The target is a DUF4440 domain-containing protein from Bacillaceae.

Target sequence: MEQSHSNIQVRQDTRKLGEILSDDFFEIGSSGNTCNKEDCLESGVILTEMSLHNYQINLLADDVILATYYLVDKTRNRNTLRSSIWKHINGRWQLYFHQGTKTELQLVEFRNNRKNL

Starting minibinder sequence: MSKTAREFIEEVSKESPELGKELEETFEILEKYMSPEDLDRFVSSIVEALSKAGYSKKEQAIAFLDAAEALLFFLRDN

Folding the sequences together gives this model.
Amino acid sequence: MEQSHSNIQVRQDTRKLGEILSDDFFEIGSSGNTCNKEDCLESGVILTEMSLHNYQINLLADDVILATYYLVDKTRNRNTLRSSIWKHINGRWQLYFHQGTKTELQLVEFRNNRKNL
Amino acid sequence: MSKTAREFIEEVSKESPELGKELEETFEILEKYMSPEDLDRFVSSIVEALSKAGYSKKEQAIAFLDAAEALLFFLRDN
């Protein structure tokens, strides 16, 4: 993952991300900061050492999805729980909401809790 | 690559070789962040939910690619 590839992909990713985020997209970061669509599109992209676990979708309506997962962030030495709401708007799925929450829950405990749900 | 992911790529490629290639490239990237089991869950969760809601295979592929792009953005941006 080289800087030159990152710069080209960031420009292309930003344009594609602009099509994926709904116009009223809102994010609550795991640090408690917030950003709207403009803020997220202006952000730089820094690759981190992360792994994603236990992605799950709940179809709340034919056009509304809640997605949840557990994220291990080795770069920041923390784990977070993630939630996203997607809506099907004007013929495409758009990301409406994303939130990260820091957790002390370990992955095995998270998996056990999911089994009871 | 998981069996479910391979099957999804094959089904999509029959309808759109271009989307099939995008899926292959995307799976190679996602494998850096997910175990085979978690990638299979990511794929099957999207496919099963959207199939239940009546979306076509092509629509499922596009939704998957957009979900993956958003994931890769959030893996980098926090």
């Amino acid at each position: 993952m080289e800087q030159s590839h990152s710069n080209i992909q960031v420009r292309q990713d930003t344009r594609k991300l602009g099509e994926i985020l709904s116009d009223d997209f809102f994010e609550i970061g795991s640090s408690g900061n917030t950003c709207n669509k403009e803020d997220c599109l202006e952000s730089g992209v820094i690759l981190t050492e992360m792994s994603l676990h236990n992605y799950q979708i709940n179809l709340l309506a034919d056009d509304v999805i809640l997605a949840t997962y557990y994220l291990v962030d080795k770069t920041r030495n923390r784990n977070t729980l993630r939630s996203s709401i997607w809506k099907h708007i004007n013929g495409r799925w758009q990301l409406y909401f994303h939130q990260g929450t820091k957790t002390e829950l370990q992955l095995v405990e998270f998996r056990n809790n999911r089994k009871n749900l | 690559m998981s069996k479910t992911a391979r099957e999804f790529i094959e089904e999509v490629s029959k309808e759109s070789p271009e989307l099939g290639k995008e899926l292959e490239e995307t799976f190679e990237i996602l494998e850096k962040y997910m175990s085979p089991e978690d990638l299979d869950r990511f794929v099957s969760s999207i496919v099963e939910a959207l199939s239940k809601a009546g979306y076509s295979k092509k629509e499922q592929a596009i939704a998957f690619l957009d979900a993956a792009e958003a994931l890769l953005f959030f893996l980098r941006d926090n």

All structures and binding outcomes here are computed predictions, not measurements.

The template, meaning the best design so far, is initially the starting binder. Its Ser45 touches target Ile57, and its Leu71 touches target Leu52, Tyr55 and Tyr69. Does predicted binding rise with serine 45 to isoleucine and leucine 71 to tyrosine? No, it falls sharply. Ile45 keeps serine's partner, but Tyr71 loses both target tyrosines, suggesting that its ring fits poorly. Edits carry forward only when a candidate beats the template, so these are dropped.

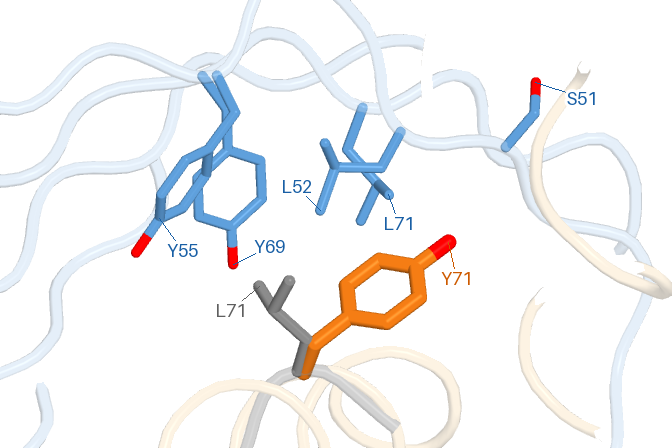
Leucine 71 to tyrosine beside target Leu52, Tyr55 and Tyr69, with the old side chain gray, the new one orange and target residues blue. Here and below, any dashes link polar atoms that lie close in one sampled model; the discussion ignores those that don't recur across predictions.

Binder Tyr33 shares a backbone hydrogen bond with target Leu52, and Leu50 rests on target Trp93. Which way does predicted binding move with tyrosine 33 to arginine and leucine 50 to arginine? Steeply downward. Arg33 keeps that bond and adds others to the target backbone at Thr48 and Met50. Arg50 still meets the tryptophan, but nearby packing is lost, perhaps because charge suits this hydrophobic patch poorly.

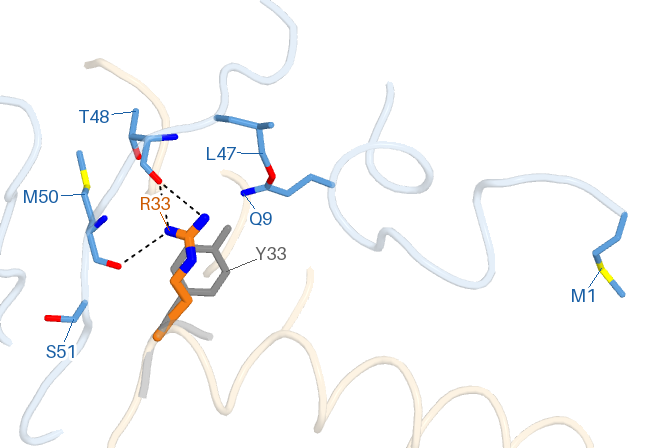
Tyrosine 33 to arginine, with target Thr48, Met50 and Ser51.

Binder Phe42 lies against target Tyr55, while the binder's own Tyr55, in a loop, touches target His88 and Trp93 and hydrogen-bonds to the Asp62 backbone. Is phenylalanine 42 to isoleucine with tyrosine 55 to lysine predicted to be affinity-enhancing, affinity-reducing or neutral? Strongly affinity-reducing. Ile42 retains its partner, but Lys55 only grazes target His88. Losing either aromatic ring could be costly.

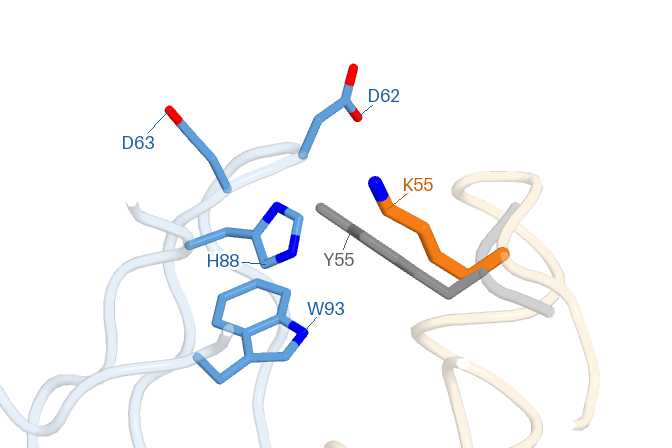
Tyrosine 55 to lysine, with target Asp62, His88 and Trp93.

In the binder's fourth helix, Glu69 touches target Ile20, and Leu71 sits among target Leu52, Tyr55 and Tyr69. Do glutamate 69 to methionine and leucine 71 to arginine leave modelled binding unchanged? No, it goes far down. The pose shifts, Met69 adds target Lys16, and Arg71 hydrogen-bonds to target Tyr69 but leaves target Tyr55. That bond may not repay the cost of partly burying a charge.

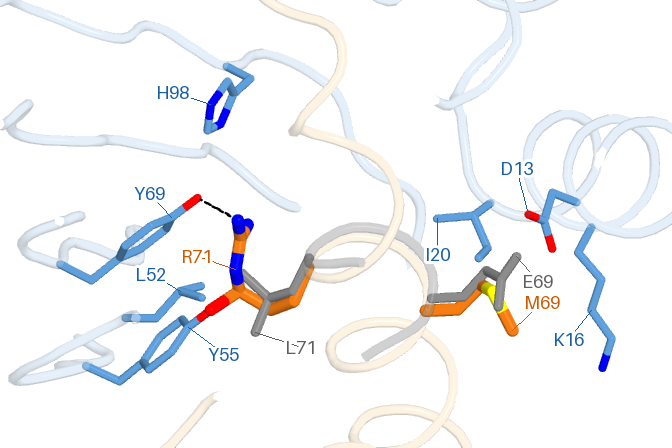
Leucine 71 to arginine and glutamate 69 to methionine, with target Lys16, Ile20, Leu52 and Tyr69.

Binder Asp66 touches target Ile20, and Ala67 scarcely reaches target Tyr55 and Trp86. Does predicted binding rise with aspartate 66 to serine and alanine 67 to phenylalanine? Yes, it rises, and this candidate becomes the template. Ser66 stays on target Ile20, while Phe67 spans target Ile57, Ile65, Trp86 and Trp93. The ring probably fills a hydrophobic hollow, though removing the neighbouring charge may also help.

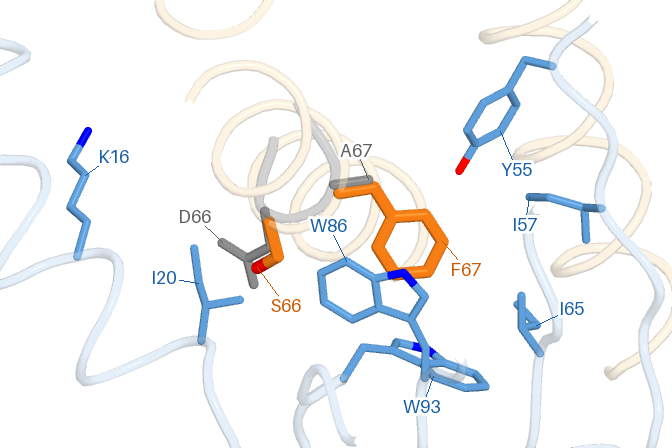
Alanine 67 to phenylalanine and aspartate 66 to serine, with target Ile20, Ile57, Ile65, Trp86 and Trp93.

The template's Ser45 and Ser66 touch target Ile57 and Ile20, respectively. Where does predicted binding go with serine 45 to alanine and serine 66 to aspartate? Far downward. Both contacts survive and Ala45 adds target Tyr55, so the contacts do not explain the drop. One possibility is that aspartate pays a penalty for shedding water beside an isoleucine.

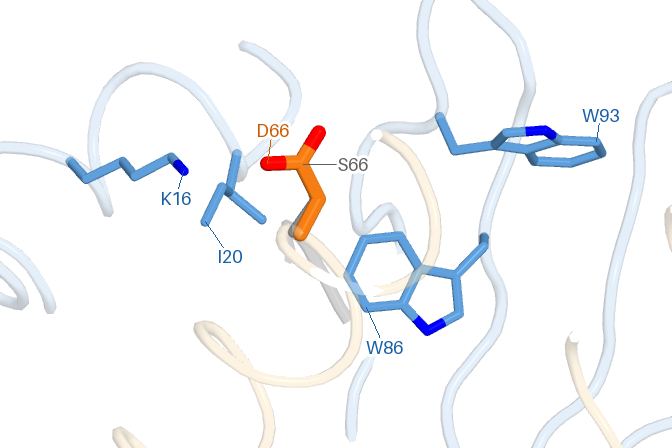
Serine 66 to aspartate, with target Lys16, Ile20, Trp86 and Trp93.

Binder Phe67 nestles among the target's isoleucines and tryptophans, while Asp77 just brushes target Arg76. Is phenylalanine 67 to leucine with aspartate 77 to tyrosine expected to enhance affinity, reduce it or be neutral? It is expected to reduce it. Tyr77 hydrogen-bonds to target Asp13 and touches target Val45, but Leu67 keeps only target Trp86. The lost packing may outweigh the gains.

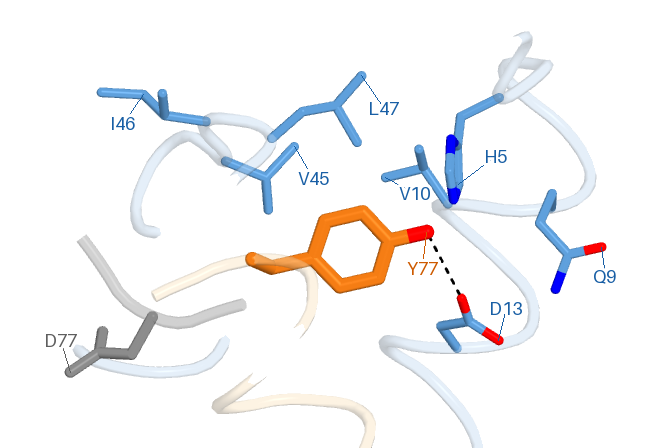
Aspartate 77 to tyrosine near target Asp13 and Val45, with the old binder overlaid on the new pose.

Binder Tyr33 pairs with the backbone of target Leu52, and Phe67 occupies the hydrophobic hollow. Do tyrosine 33 to glutamate and phenylalanine 67 to asparagine leave predicted binding unchanged? No, it drops greatly. The backbone pairing persists, the pose shifts, and Asn67 hydrogen-bonds to target Tyr55 and Trp86. A small polar amide seems a poor substitute for a broad nonpolar ring.

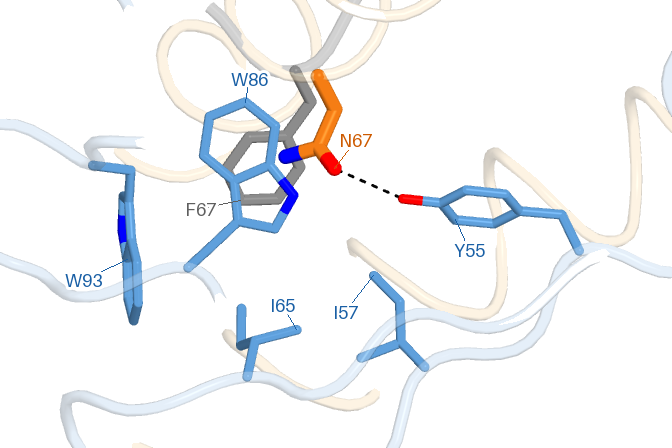
Phenylalanine 67 to asparagine, with target Tyr55, Ile57, Ile65, Trp86 and Trp93.

Binder Phe73 covers target Leu17 and Cys40, while Asp77 skims target Arg76. Does computed binding rise with phenylalanine 73 to valine and aspartate 77 to glutamine? No, it falls a long way. Val73 retains only target Leu17, and Gln77 finds no lasting partner. Valine is probably too short to bridge this patch.

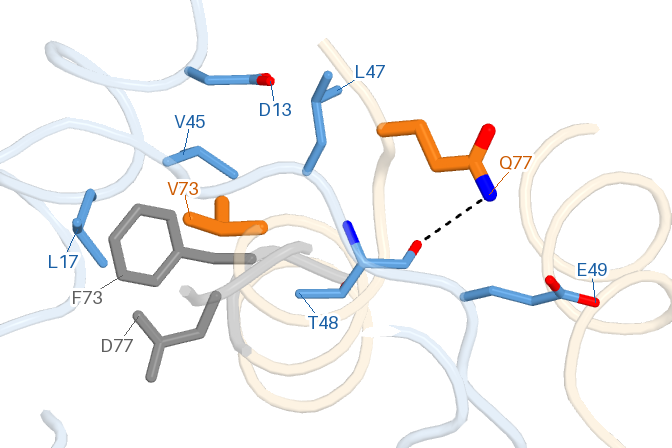
Aspartate 77 to glutamine and phenylalanine 73 to valine near target Asp13, Leu17 and Val45, with the old binder overlaid on the new pose.

Binder Phe42 leans on target Tyr55, and Phe67 sits in the hollow. Which way does modelled binding move with phenylalanine 42 to glutamate and phenylalanine 67 to isoleucine? Sharply downward. The binder shifts, Glu42 makes no stable contact, and Ile67 meets only target Tyr55. Removing both rings while adding a charge probably unsettles the nonpolar centre of the interface.

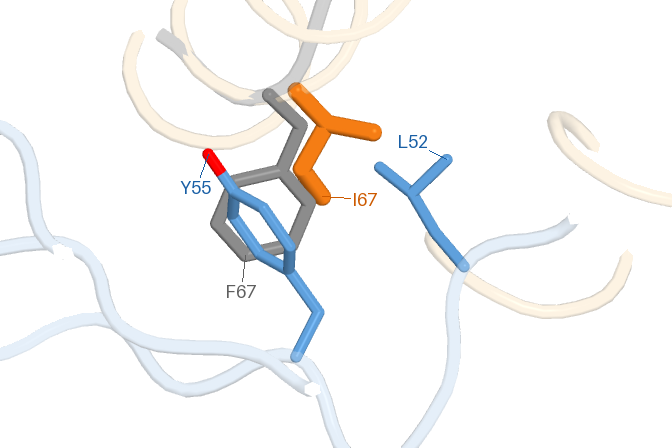
Phenylalanine 67 to isoleucine near target Leu52 and Tyr55, with the old binder overlaid on the new pose.

Binder Ser66 touches target Ile20, and the backbone of terminal Asn78 hydrogen-bonds to target Arg78. Is serine 66 to tryptophan with asparagine 78 to phenylalanine modelled as affinity-enhancing, affinity-reducing or neutral? Affinity-reducing. Trp66 reaches target Lys16, Glu19, Ile20 and Arg92, while Phe78 trades the bond for target Glu27, Cys35 and Cys40. Many of these neighbours are charged and may offer large rings little reward.

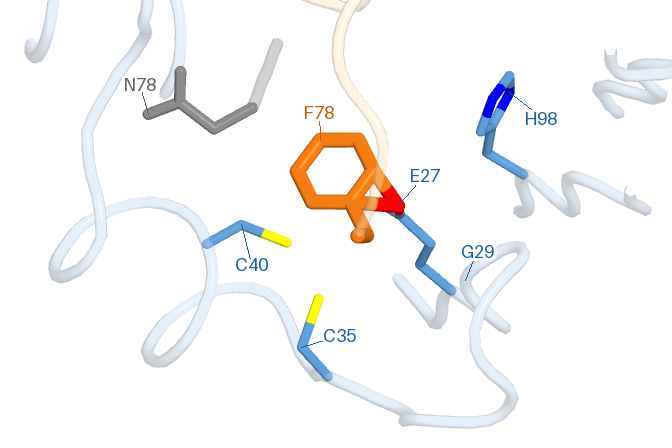
Asparagine 78 to phenylalanine near target Glu27, Cys35 and Cys40, with the old binder overlaid on the new pose.

In the template, Phe42 still meets target Tyr55 and Asn78 bonds to target Arg78. Is predicted binding unchanged by phenylalanine 42 to asparagine and asparagine 78 to phenylalanine? No, it goes far down. Asn42 keeps its partner, Phe78 settles nowhere on the target, and binder Asp38 loses target His53. The ring at position 42 may help seat the third helix.

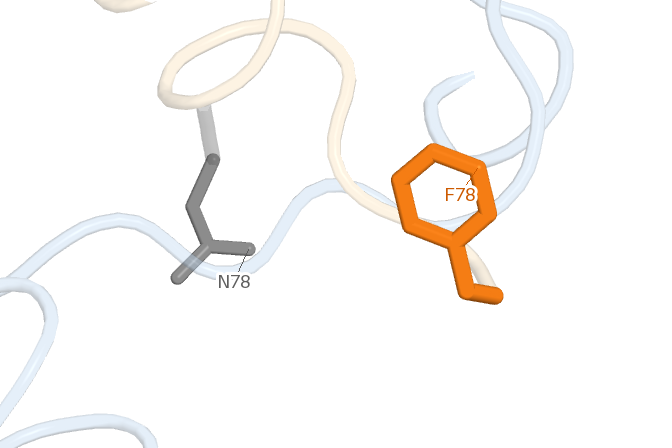
Asparagine 78 to phenylalanine, with the old binder overlaid on the new pose and no target residue near enough to draw.

Binder Met34, in a loop, touches target Leu52, and Phe42 touches target Tyr55. Does predicted binding rise with methionine 34 to tryptophan and phenylalanine 42 to isoleucine? No, it falls steeply. Both replacements keep those partners, but binder Asp38 loses its hydrogen bonds to target His53 and Asn54. Losing Phe42 is again a suspect, although it is never edited alone.

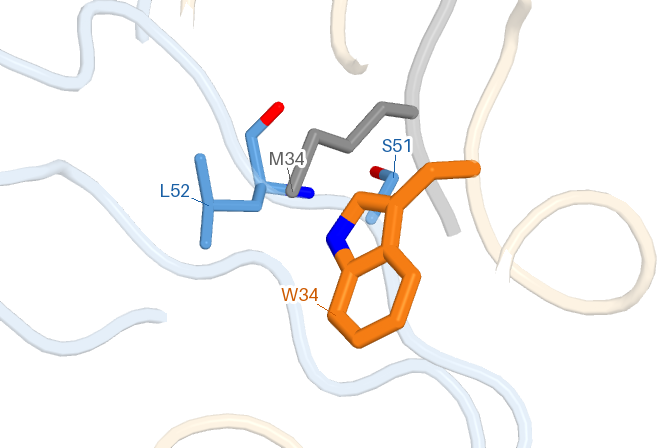
Methionine 34 to tryptophan, with target Ser51 and Leu52.

Binder Ala53 touches target Leu59 and Asp62, while Leu75 touches target Met50 and Leu71 and bonds through its backbone to target Thr48. Where does computed binding go with alanine 53 to lysine and leucine 75 to valine? Downward. Val75 keeps leucine's partners, and Lys53 forms a salt bridge with target Asp62. However, binder Tyr55 lets go of target Asp62 and His88, which may cost more than the bridge earns.

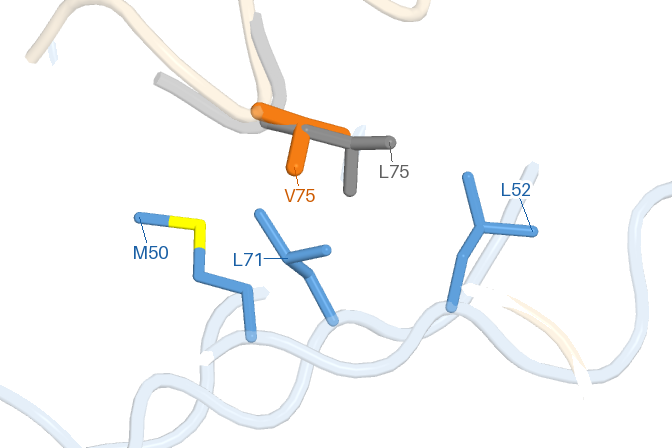
Leucine 75 to valine, with target Met50, Leu52 and Leu71.

Binder Ser66 rests on target Ile20, next to Phe67 in its hollow. Is serine 66 to valine with phenylalanine 67 to isoleucine predicted to be affinity-enhancing, affinity-reducing or neutral? About neutral, so the template stays. Ile67 keeps only target Trp86, while Val66 touches both target Ile20 and Trp86. Added packing here and from binder Ile46 on target Tyr55 may offset the missing ring.

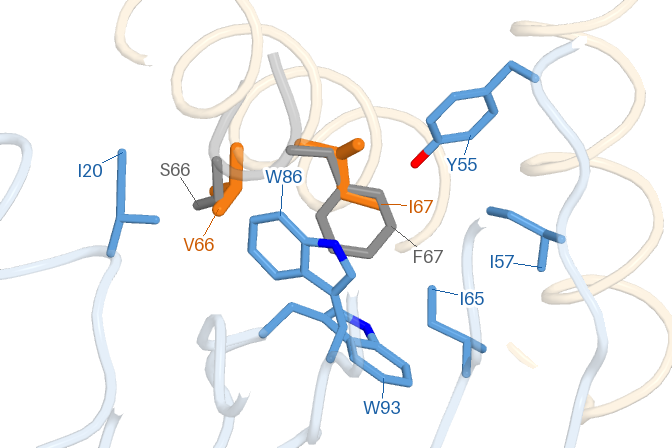
Phenylalanine 67 to isoleucine and serine 66 to valine, with target Ile20, Ile57, Trp86 and Trp93.

Binder Asp38 hydrogen-bonds to target His53 and the Asn54 backbone, and binder Arg76 touches target Val45. Do aspartate 38 to threonine and arginine 76 to tyrosine leave modelled binding unchanged? No, it goes down. Tyr76 spreads over target Val45, Ile46 and Leu47, but Thr38 merely touches target Leu52. The lost hydrogen bonds are a plausible cause.

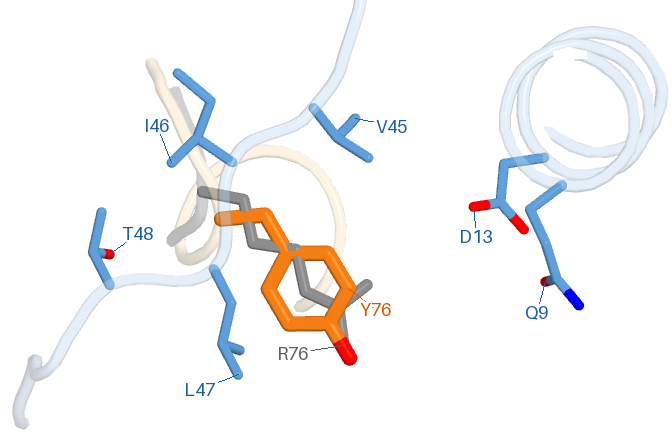
Arginine 76 to tyrosine, with target Val45, Ile46 and Leu47.

The template's Asp38 holds target His53 and Asn54, and its Leu75 lies on target Met50 and Leu71. Does predicted binding rise with aspartate 38 to glutamate and leucine 75 to methionine? Yes, it rises, and both edits enter the template. Glu38 gives up the histidine hydrogen bond but keeps both partners and gains a salt bridge to target Arg111. Met75 adds target Leu52. Either may benefit from longer reach with similar chemistry.

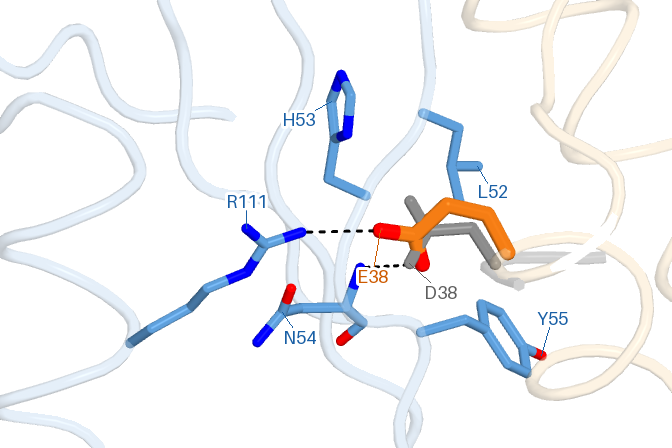
Aspartate 38 to glutamate, with target His53, Asn54 and Arg111.

Binder Met34 touches target Leu52, and Ser45 touches target Ile57. Which way does predicted binding move with methionine 34 to alanine and serine 45 to alanine? Upward, making this candidate the template. Both contacts remain, and binder Phe42, Ala49 and Lys52 gain target Leu52, Ile57 and Leu59, respectively, although binder Leu71 leaves target Tyr55. Small nonpolar side chains may let the third helix settle better. This also points to Asp66 as the likelier problem in the earlier Ala45 candidate.

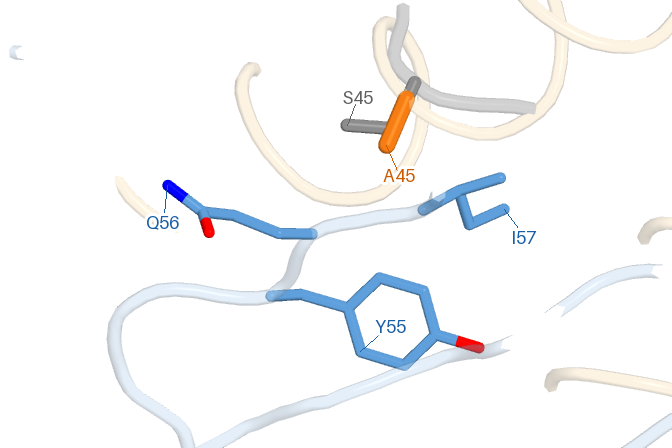
Serine 45 to alanine, with target Tyr55, Gln56 and Ile57.

Binder Arg41 touches target Asn54 near the like charge of target Arg111, while binder Arg76 touches target Val45 and shares a backbone bond with target Ile46. Is arginine 41 to isoleucine with arginine 76 to leucine expected to enhance affinity, reduce it or be neutral? It is expected to reduce it. Ile41 hardly reaches target Tyr55, and Leu76 moves to target Val10. The lost contacts apparently outweigh any relief from repulsion.

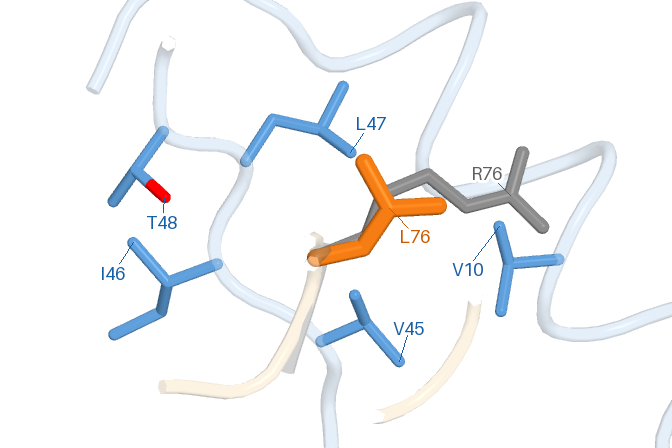
Arginine 76 to leucine, with target Val10, Val45 and Ile46.

The best design overall carries Ala34, Glu38, Ala45, Ser66, Phe67 and Met75. It is predicted to bind far better than the start, with a confidently modelled interface.

Final sequence: MSKTAREFIEEVSKESPELGKELEETFEILEKYASPEELDRFVSAIVEALSKAGYSKKEQAIAFLSFAEALLFFMRDN

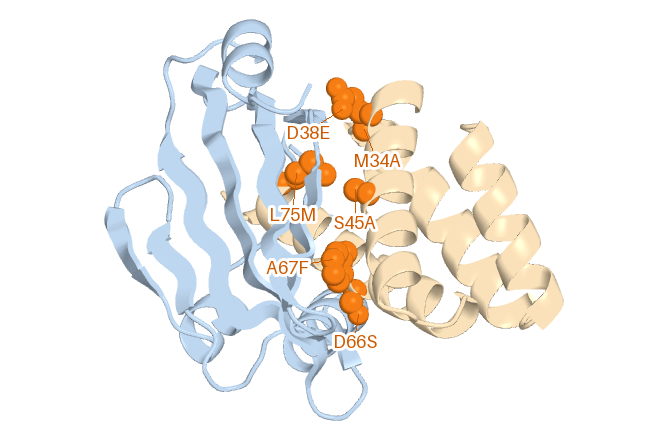
The final complex, with the target pale blue, the binder pale orange and side chains that differ from the start as orange spheres.

The predictions favor a largely hydrophobic interface carried by the binder's third and fourth helices, though paired edits make each preference an inference. On the binder, they favor aromatic rings at 42, 55 and 73, leucine at 50 and 71, and flexible methionine at 75. Phenylalanine at 67 suits the hollow lined by target Ile57, Ile65, Trp86 and Trp93, although isoleucine does about as well when paired with Val66.

Around that core, the predictions favor small uncharged residues at binder positions 34, 45 and 66, an acid at 38 long enough to reach target Arg111, and keeping the arginines at 41 and 76. They argue against charge at 42, 50, 55, 66 or 71, a small polar residue at 67, and bulky rings added merely to gain contacts.